Side-chain changes in a minibinder against ribosomal protein uS15

The target was small ribosomal subunit protein uS15: MSATSKKQVIDKFKTHEGDTGSPEVQVALISQRITNVADHLKSHAHDNHSRRGLLSMINKRRRLLHYLMRKAPDRYKDIIGKLGMSK

The starting design was a minibinder of 79 residues: DEIEEIWSEAIELALLVTKAAMGDYEDDETLRYMKRRIEEIKKKVEENAEEVSKELYGLYLSVKEDLKLYVHIRKIDAQ

Structure prediction before any mutation:
């Protein structure tokens, strides 16, 4: 189940055939992980390991988005549309 | 247990911003709510500055920056 979901996210956000690690794909995968960890913390509020992990993932996603904004503005706009941020 | 309340609020806001970025919320009311919540968290962080850990302050800053990015993205999309 998890492996299938990861593949579906990669297929949706890939920038070319064979893309499994571009910033676009990484942003999409990490957004999914952020959601899962934040939901986990609703019922496990004092899990400090997960709190630190959440912070790390949020920072990583933001760094990737800023990288795209600087280096590849057209790709940045494309990933934003695919994440649904436009609608 | 003011510090734990700030943790819960920051985590909840982080989740909301992430879901909005994934397309779950596209209305102006949700955006205004997120802006209000980040200001409320800011005040609590400042009022409890000596007790707030570096990790909690870091989470607050990270969520604040994610929200700014989301707002910027919405402005680009709206043309």
């Amino acid at each position: 189940m998890s492996a299938t979901s990861k593949k579906q996210v990669i297929d949706k956000f890939k920038t070319h055939e064979g893309d499994t690690g571009s910033p676009e794909v990484q942003v999409a995968l990490i957004s999914q992980r952020i959601t899962n960890v934040a939901d986990h913390l609703k019922s496990h509020a004092h899990d400090n390991h997960s709190r630190r992990g959440l912070l790390s993932m949020i920072n990583k996603r933001r760094r990737l988005l800023h990288y795209l904004m600087r280096k590849a503005p057209d790709r940045y706009k494309d990933i934003i549309g695919k994440l649904g941020m436009s609608k | 247990d003011e510090i734990e309340e700030i943790w819960s609020e920051a985590i909840e806001l982080a989740l909301l911003v992430t879901k909005a970025a994934m397309g779950d919320y596209e209305d102006d009311e949700t955006l205004r709510y997120m802006k209000r919540r980040i200001e409320e968290i800011k005040k609590k962080v400042e009022e409890n500055a000596e007790e707030v850990s570096k990790e909690l302050y870091g989470l607050y800053l990270s969520v604040k920056e994610d929200l700014k990015l989301y707002v910027h993205i919405r402005k680009i999309d709206a043309q």

The site lay along a mostly helical face of the target. Binder helix 1 ran past target S31, I34, T35, A38, L41 and L54, with its amino-terminal end near H46 and R51. Binder helix 3 crossed the target's basic R61 and R62 toward a hydrophobic patch around L65, Y76 and I80. All structures and binding effects here were computed, and none was measured. Each variant was made from, and compared with, the best design so far, called the baseline.

1. A21I, in binder helix 1, scored above the starting design and became the baseline. The alanine had rested against target M85, whereas the isoleucine only grazed target R61 and L83. Elsewhere, binder E26 gained a salt bridge to target K87 and binder I76 settled against target Y76, so the benefit may have come from a shift in how the binder sat.

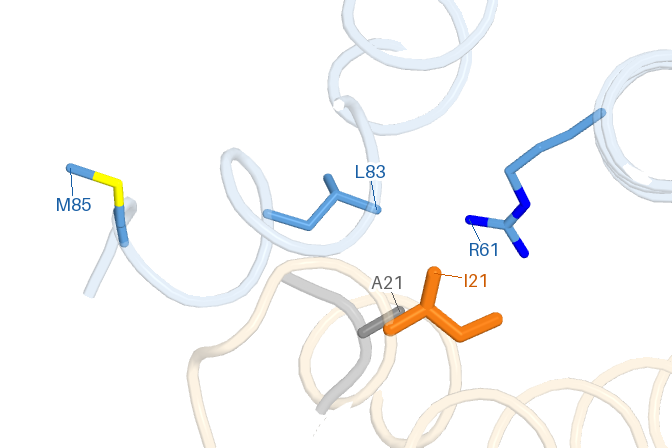
Binder A21I near target R61, L83 and M85, with the old side chain in gray, the new one in orange and target residues in blue. Throughout, dashed lines are the polar contacts of just the one model drawn; only those that persist from model to model count as bonds in the text.

2. M22R in helix 1 and E26N in the following loop together scored level with the baseline and were not kept. The arginine traded methionine's contacts with target S31 and S86 for packing against L83 and a main-chain hydrogen bond with G84. The asparagine gave up the salt bridge to target K87. Gains and losses may have cancelled, but the changes were not tested separately.

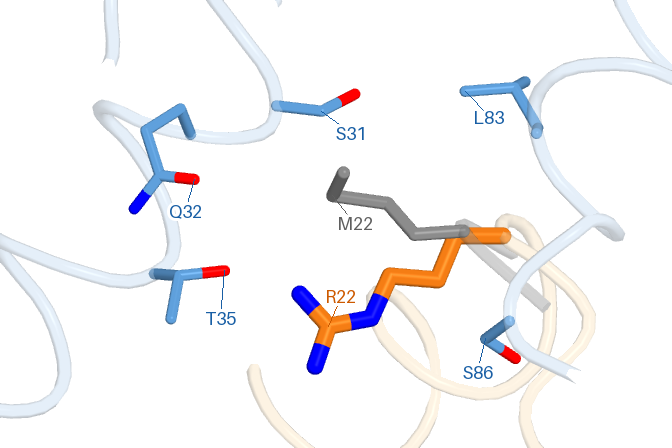
Binder M22R with target S31, Q32, T35, L83 and S86.

3. I21M was predicted to be harmless but no improvement, and isoleucine stayed. Like the branched side chain before it, the flexible methionine only skimmed target R61 and L83, adding a faint contact with G84. Neither found a snug fit.

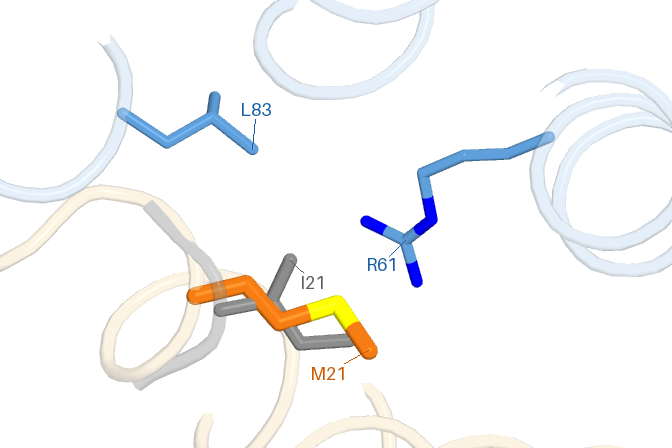
Binder I21M beside target R61 and L83.

4. D77R, in helix 3, was predicted to be helpful and was carried forward. The aspartate had no lasting partner in the baseline, while the arginine lay against target I80 and hydrogen-bonded to its backbone. Reach probably mattered, since arginine offers a long aliphatic stem with hydrogen-bond donors at its tip.

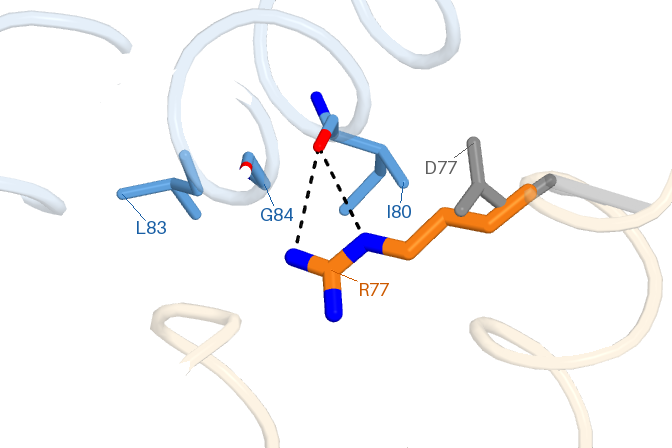
Binder D77R with target I80, L83 and G84.

5. With I11V, in helix 1, the score was essentially unchanged, and the baseline stood. Although a carbon shorter, valine sat against the same hydrophobic target residues as isoleucine: A38, L41 and L54.

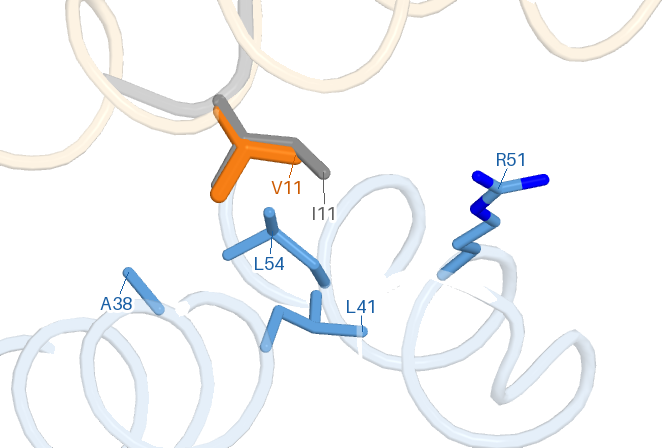
Binder I11V among target A38, L41, R51 and L54.

6. T18N, also in helix 1, scored above the baseline and replaced it. Asparagine preserved threonine's packing against target I34 and its hydrogen bond to R61, and added hydrogen bonds to target T35 and the backbone of S31. An amide can donate and accept at once, which apparently suited this polar spot well enough to outweigh the packing lost by binder M22, L59 and L69.

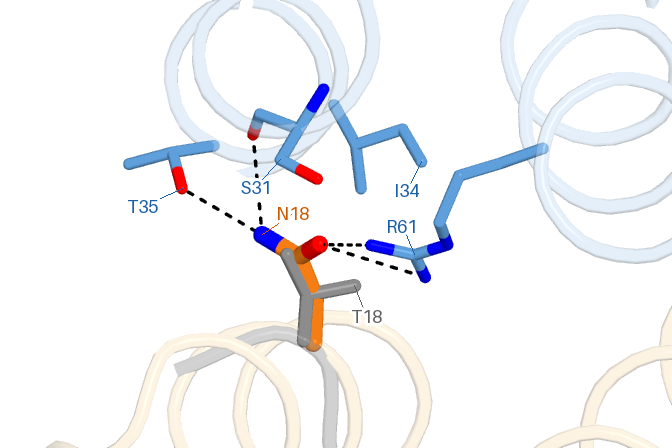
Binder T18N with target S31, I34, T35 and R61.

7. The loop change D24L was predicted to be neutral and was set aside. Leucine leaned on target K87, which the aspartate had only brushed. The extra packing may have been too exposed to count for much.

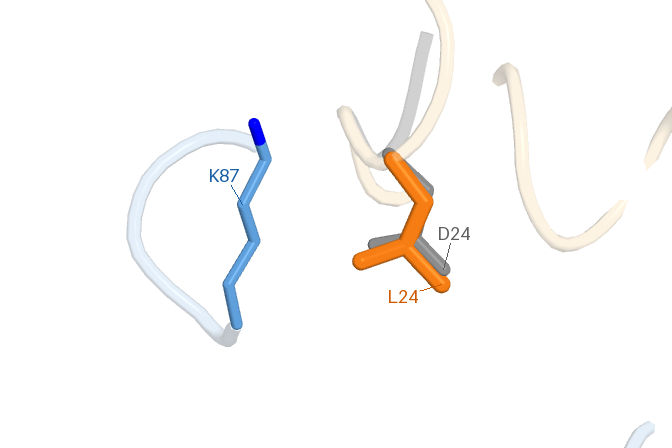
Binder D24L next to target K87.

8. D24Y in the loop and L69F in helix 3 together scored above the baseline, and both were retained. The tyrosine lay along target S86 and K87 and hydrogen-bonded to the S86 backbone. The phenylalanine turned leucine's glancing contacts with target L65 and Y76 into steady packing, as a larger hydrophobic ring might. Binder M22 also gained a main-chain hydrogen bond with target S86, while binder I21, H72 and R77 lost some packing. This variant alone could not assign the credit to either change.

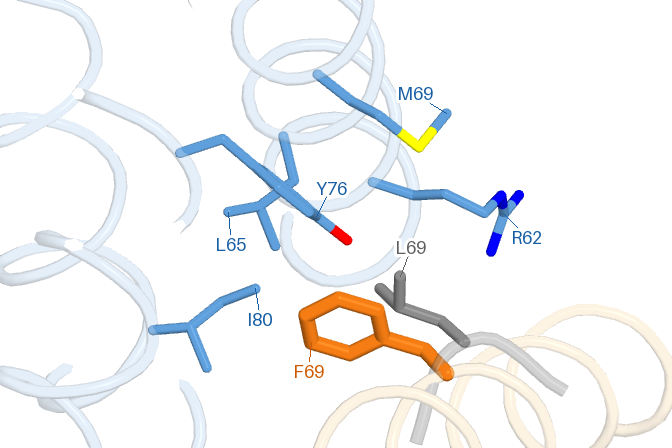
Binder L69F with target R62, L65, M69, Y76 and I80.

9. Y24E scored about the same as the new baseline, so tyrosine remained. Glutamate lost the contacts with target S86 and scarcely reached K87, and the main-chain bond from binder M22 to target S86 went too. The tyrosine's contacts thus looked dispensable, which suggested, without proving, that binder F69 had supplied much of the preceding gain.

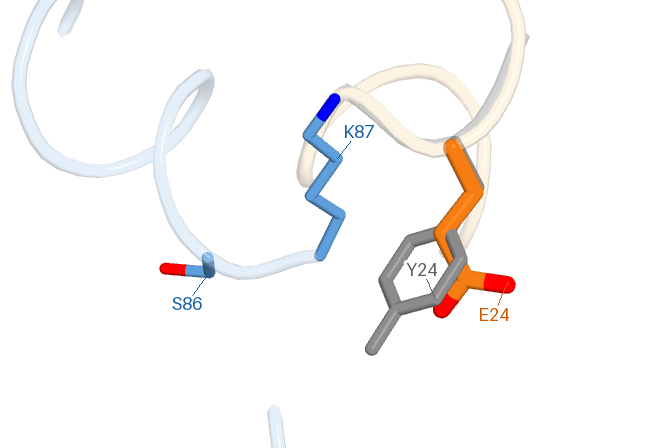
Binder Y24E beside target S86 and K87.

10. Trimming helix 1 with I11A was predicted to be harmless, though the change was not adopted. Alanine made only marginal contact with target A38, L41 and L54, where isoleucine had packed steadily. Binder L59 came into contact with target L54 and L55 and may have compensated.

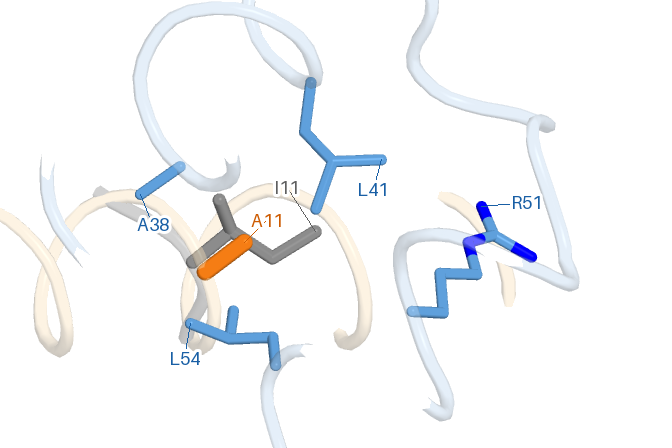
Binder I11A with target A38, L41, R51 and L54.

11. Pairing E50S in helix 2 with I76L in helix 3 left the score about where it was, and neither was kept. Binder position 50 had no regular contact with the target before or after. The leucine lost isoleucine's packing against target K77 and I80 and merely grazed Y76, but binder F69 picked up target I80, perhaps covering the loss.

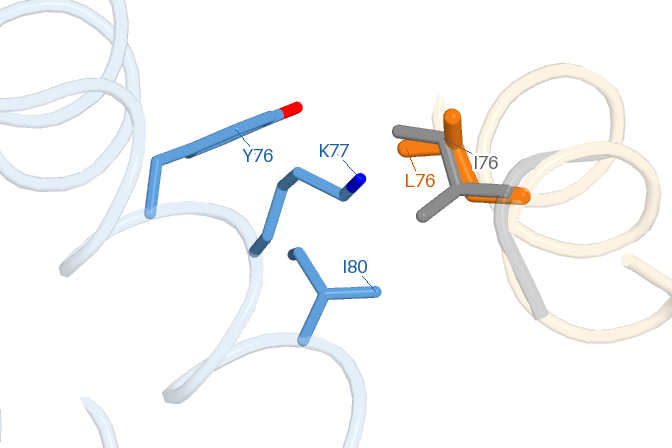
Binder I76L near target Y76, K77 and I80.

12. N18W scored far below the baseline and was rejected. Tryptophan spread across target V27, S31, R61, L65 and L83 and still hydrogen-bonded to S31, but the bonds to T35 and R61 disappeared. Binder L15 also came away from target T35, and binder M22 from target S31 and Q32. The ring probably both disrupted the polar network and displaced its neighbours, a cost that its broad packing did not repay.

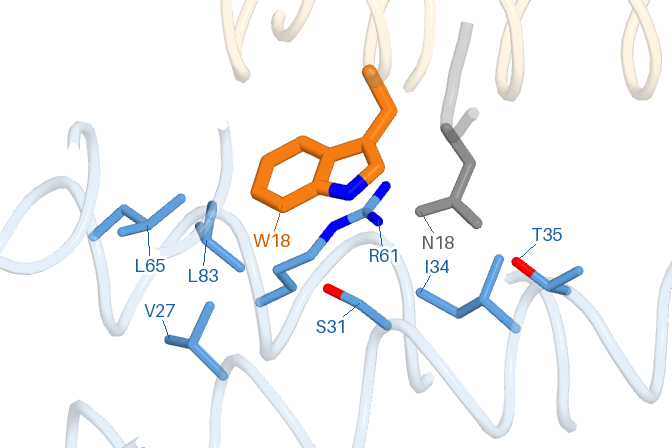
Binder N18W among target V27, S31, I34, T35, R61, L65 and L83.

13. A14W, a turn earlier in helix 1, was predicted to be very harmful and was dropped. Alanine had sat just within reach of target L54 and I58. Tryptophan pressed against target I34, A38 and I58, while binder I11 lost its packing with target A38 and L54, and binder L15 with target T35. The likely explanation was that the ring wedged the helices apart.

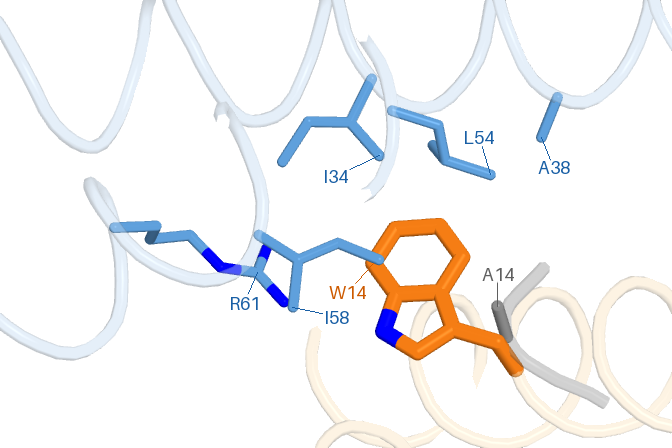
Binder A14W with target I34, A38, L54, I58 and R61.

14. D66E, in helix 3, scored on a par with the baseline, which kept its aspartate. The longer acid maintained the salt bridge to target R61, added one to R62 and lay against I58. However, binder S62 lost its packing with target I58, and binder E65 with target R62, so contacts may simply have been redistributed.

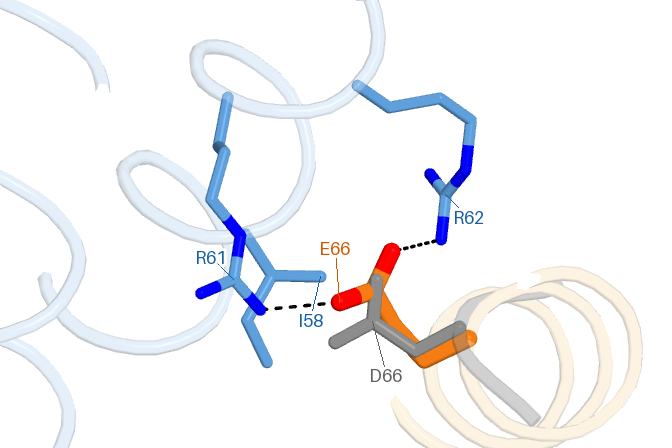
Binder D66E near target I58, R61 and R62.

15. For S62A, also in helix 3, the prediction was no real change, and serine was retained. Alanine still met target I58 but had no hydroxyl to bond with target N59. That bond seemed to contribute little, as is common when water can satisfy the same groups.

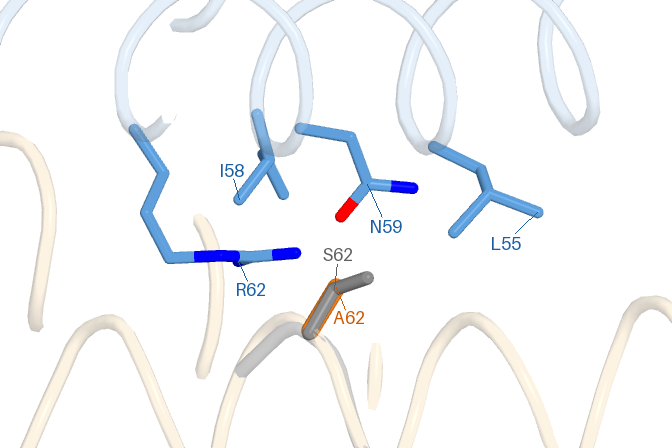
Binder S62A with target L55, I58, N59 and R62.

16. N18L was predicted to be strongly harmful, and asparagine stayed. Leucine contacted target I34 and T35, but its side chain could form none of the amide's hydrogen bonds, and binder M22 and S62 lost contacts as well. Because leucine is fairly close to asparagine in size and shape, this pointed to polarity as a requirement here, consistent with the threonine and tryptophan results.

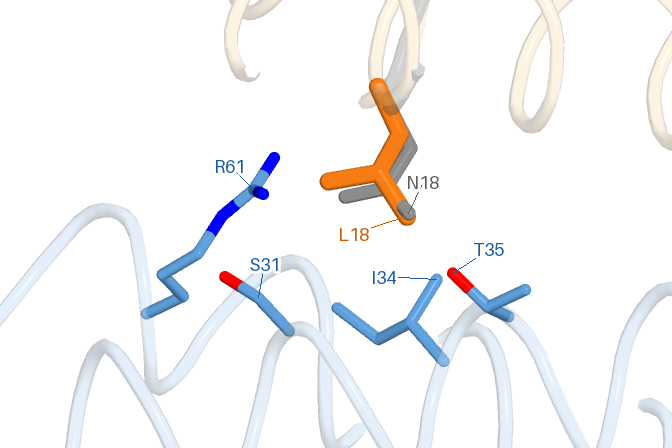
Binder N18L beside target S31, I34, T35 and R61.

17. E4N, near the start of helix 1, scored much like the baseline and was not taken forward. Asparagine kept the packing and hydrogen bond with target H46 and replaced the salt bridge to target R51 with a hydrogen bond. A neutral polar group appeared to be enough.

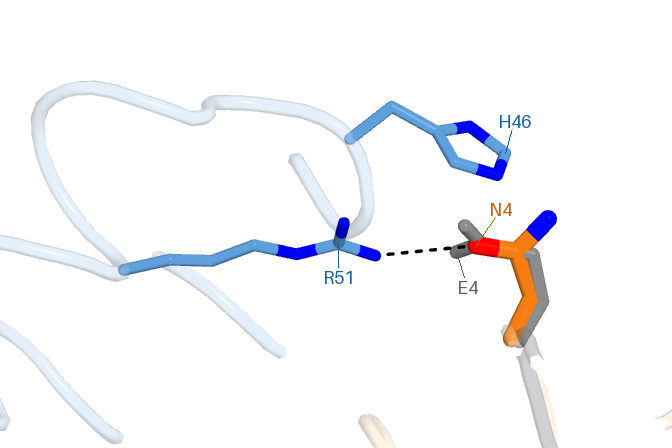
Binder E4N with target H46 and R51.

The best design overall was variant 8, which carried A21I, D77R, T18N, D24Y and L69F. It scored far above the start, and its interface was predicted with confidence.

Its sequence was: DEIEEIWSEAIELALLVNKAIMGYYEDDETLRYMKRRIEEIKKKVEENAEEVSKELYGLYLSVKEDLKFYVHIRKIRAQ

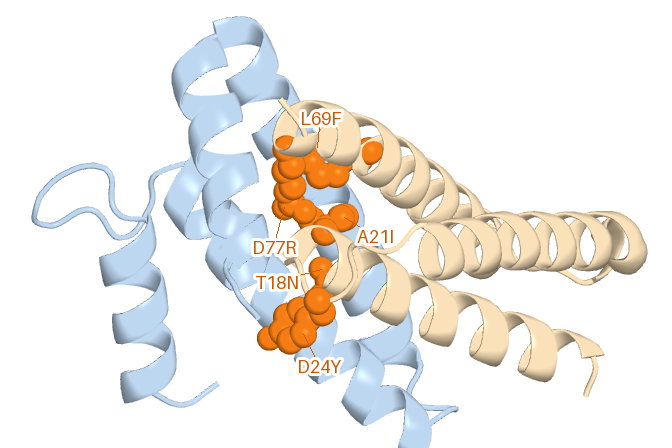
The whole final complex, with the target in pale blue, the binder in pale orange and the side chains that differ from the start as orange spheres.

The predictions most clearly favored a compact amide at binder position 18, where asparagine hydrogen-bonded to target S31, T35 and R61. They also favored isoleucine or methionine over alanine at binder position 21, and an arginine at 77 that could reach the backbone of target I80. Phenylalanine at binder position 69, against target L65 and Y76, was probably useful, though it was never tested alone. Either acid served at binder position 66 opposite target R61, and no other chemistry was tried there.

Binder positions 4, 11, 24 and 62 tolerated the alternatives tried, even when contacts were lost. What the predictions argued against was a large ring at binder position 14 or 18, or a purely hydrophobic side chain at 18. Along this stretch of helix 1 they favored a close fit, with a small residue at 14 and a side chain at 18 that matched the target's hydrogen-bonding groups.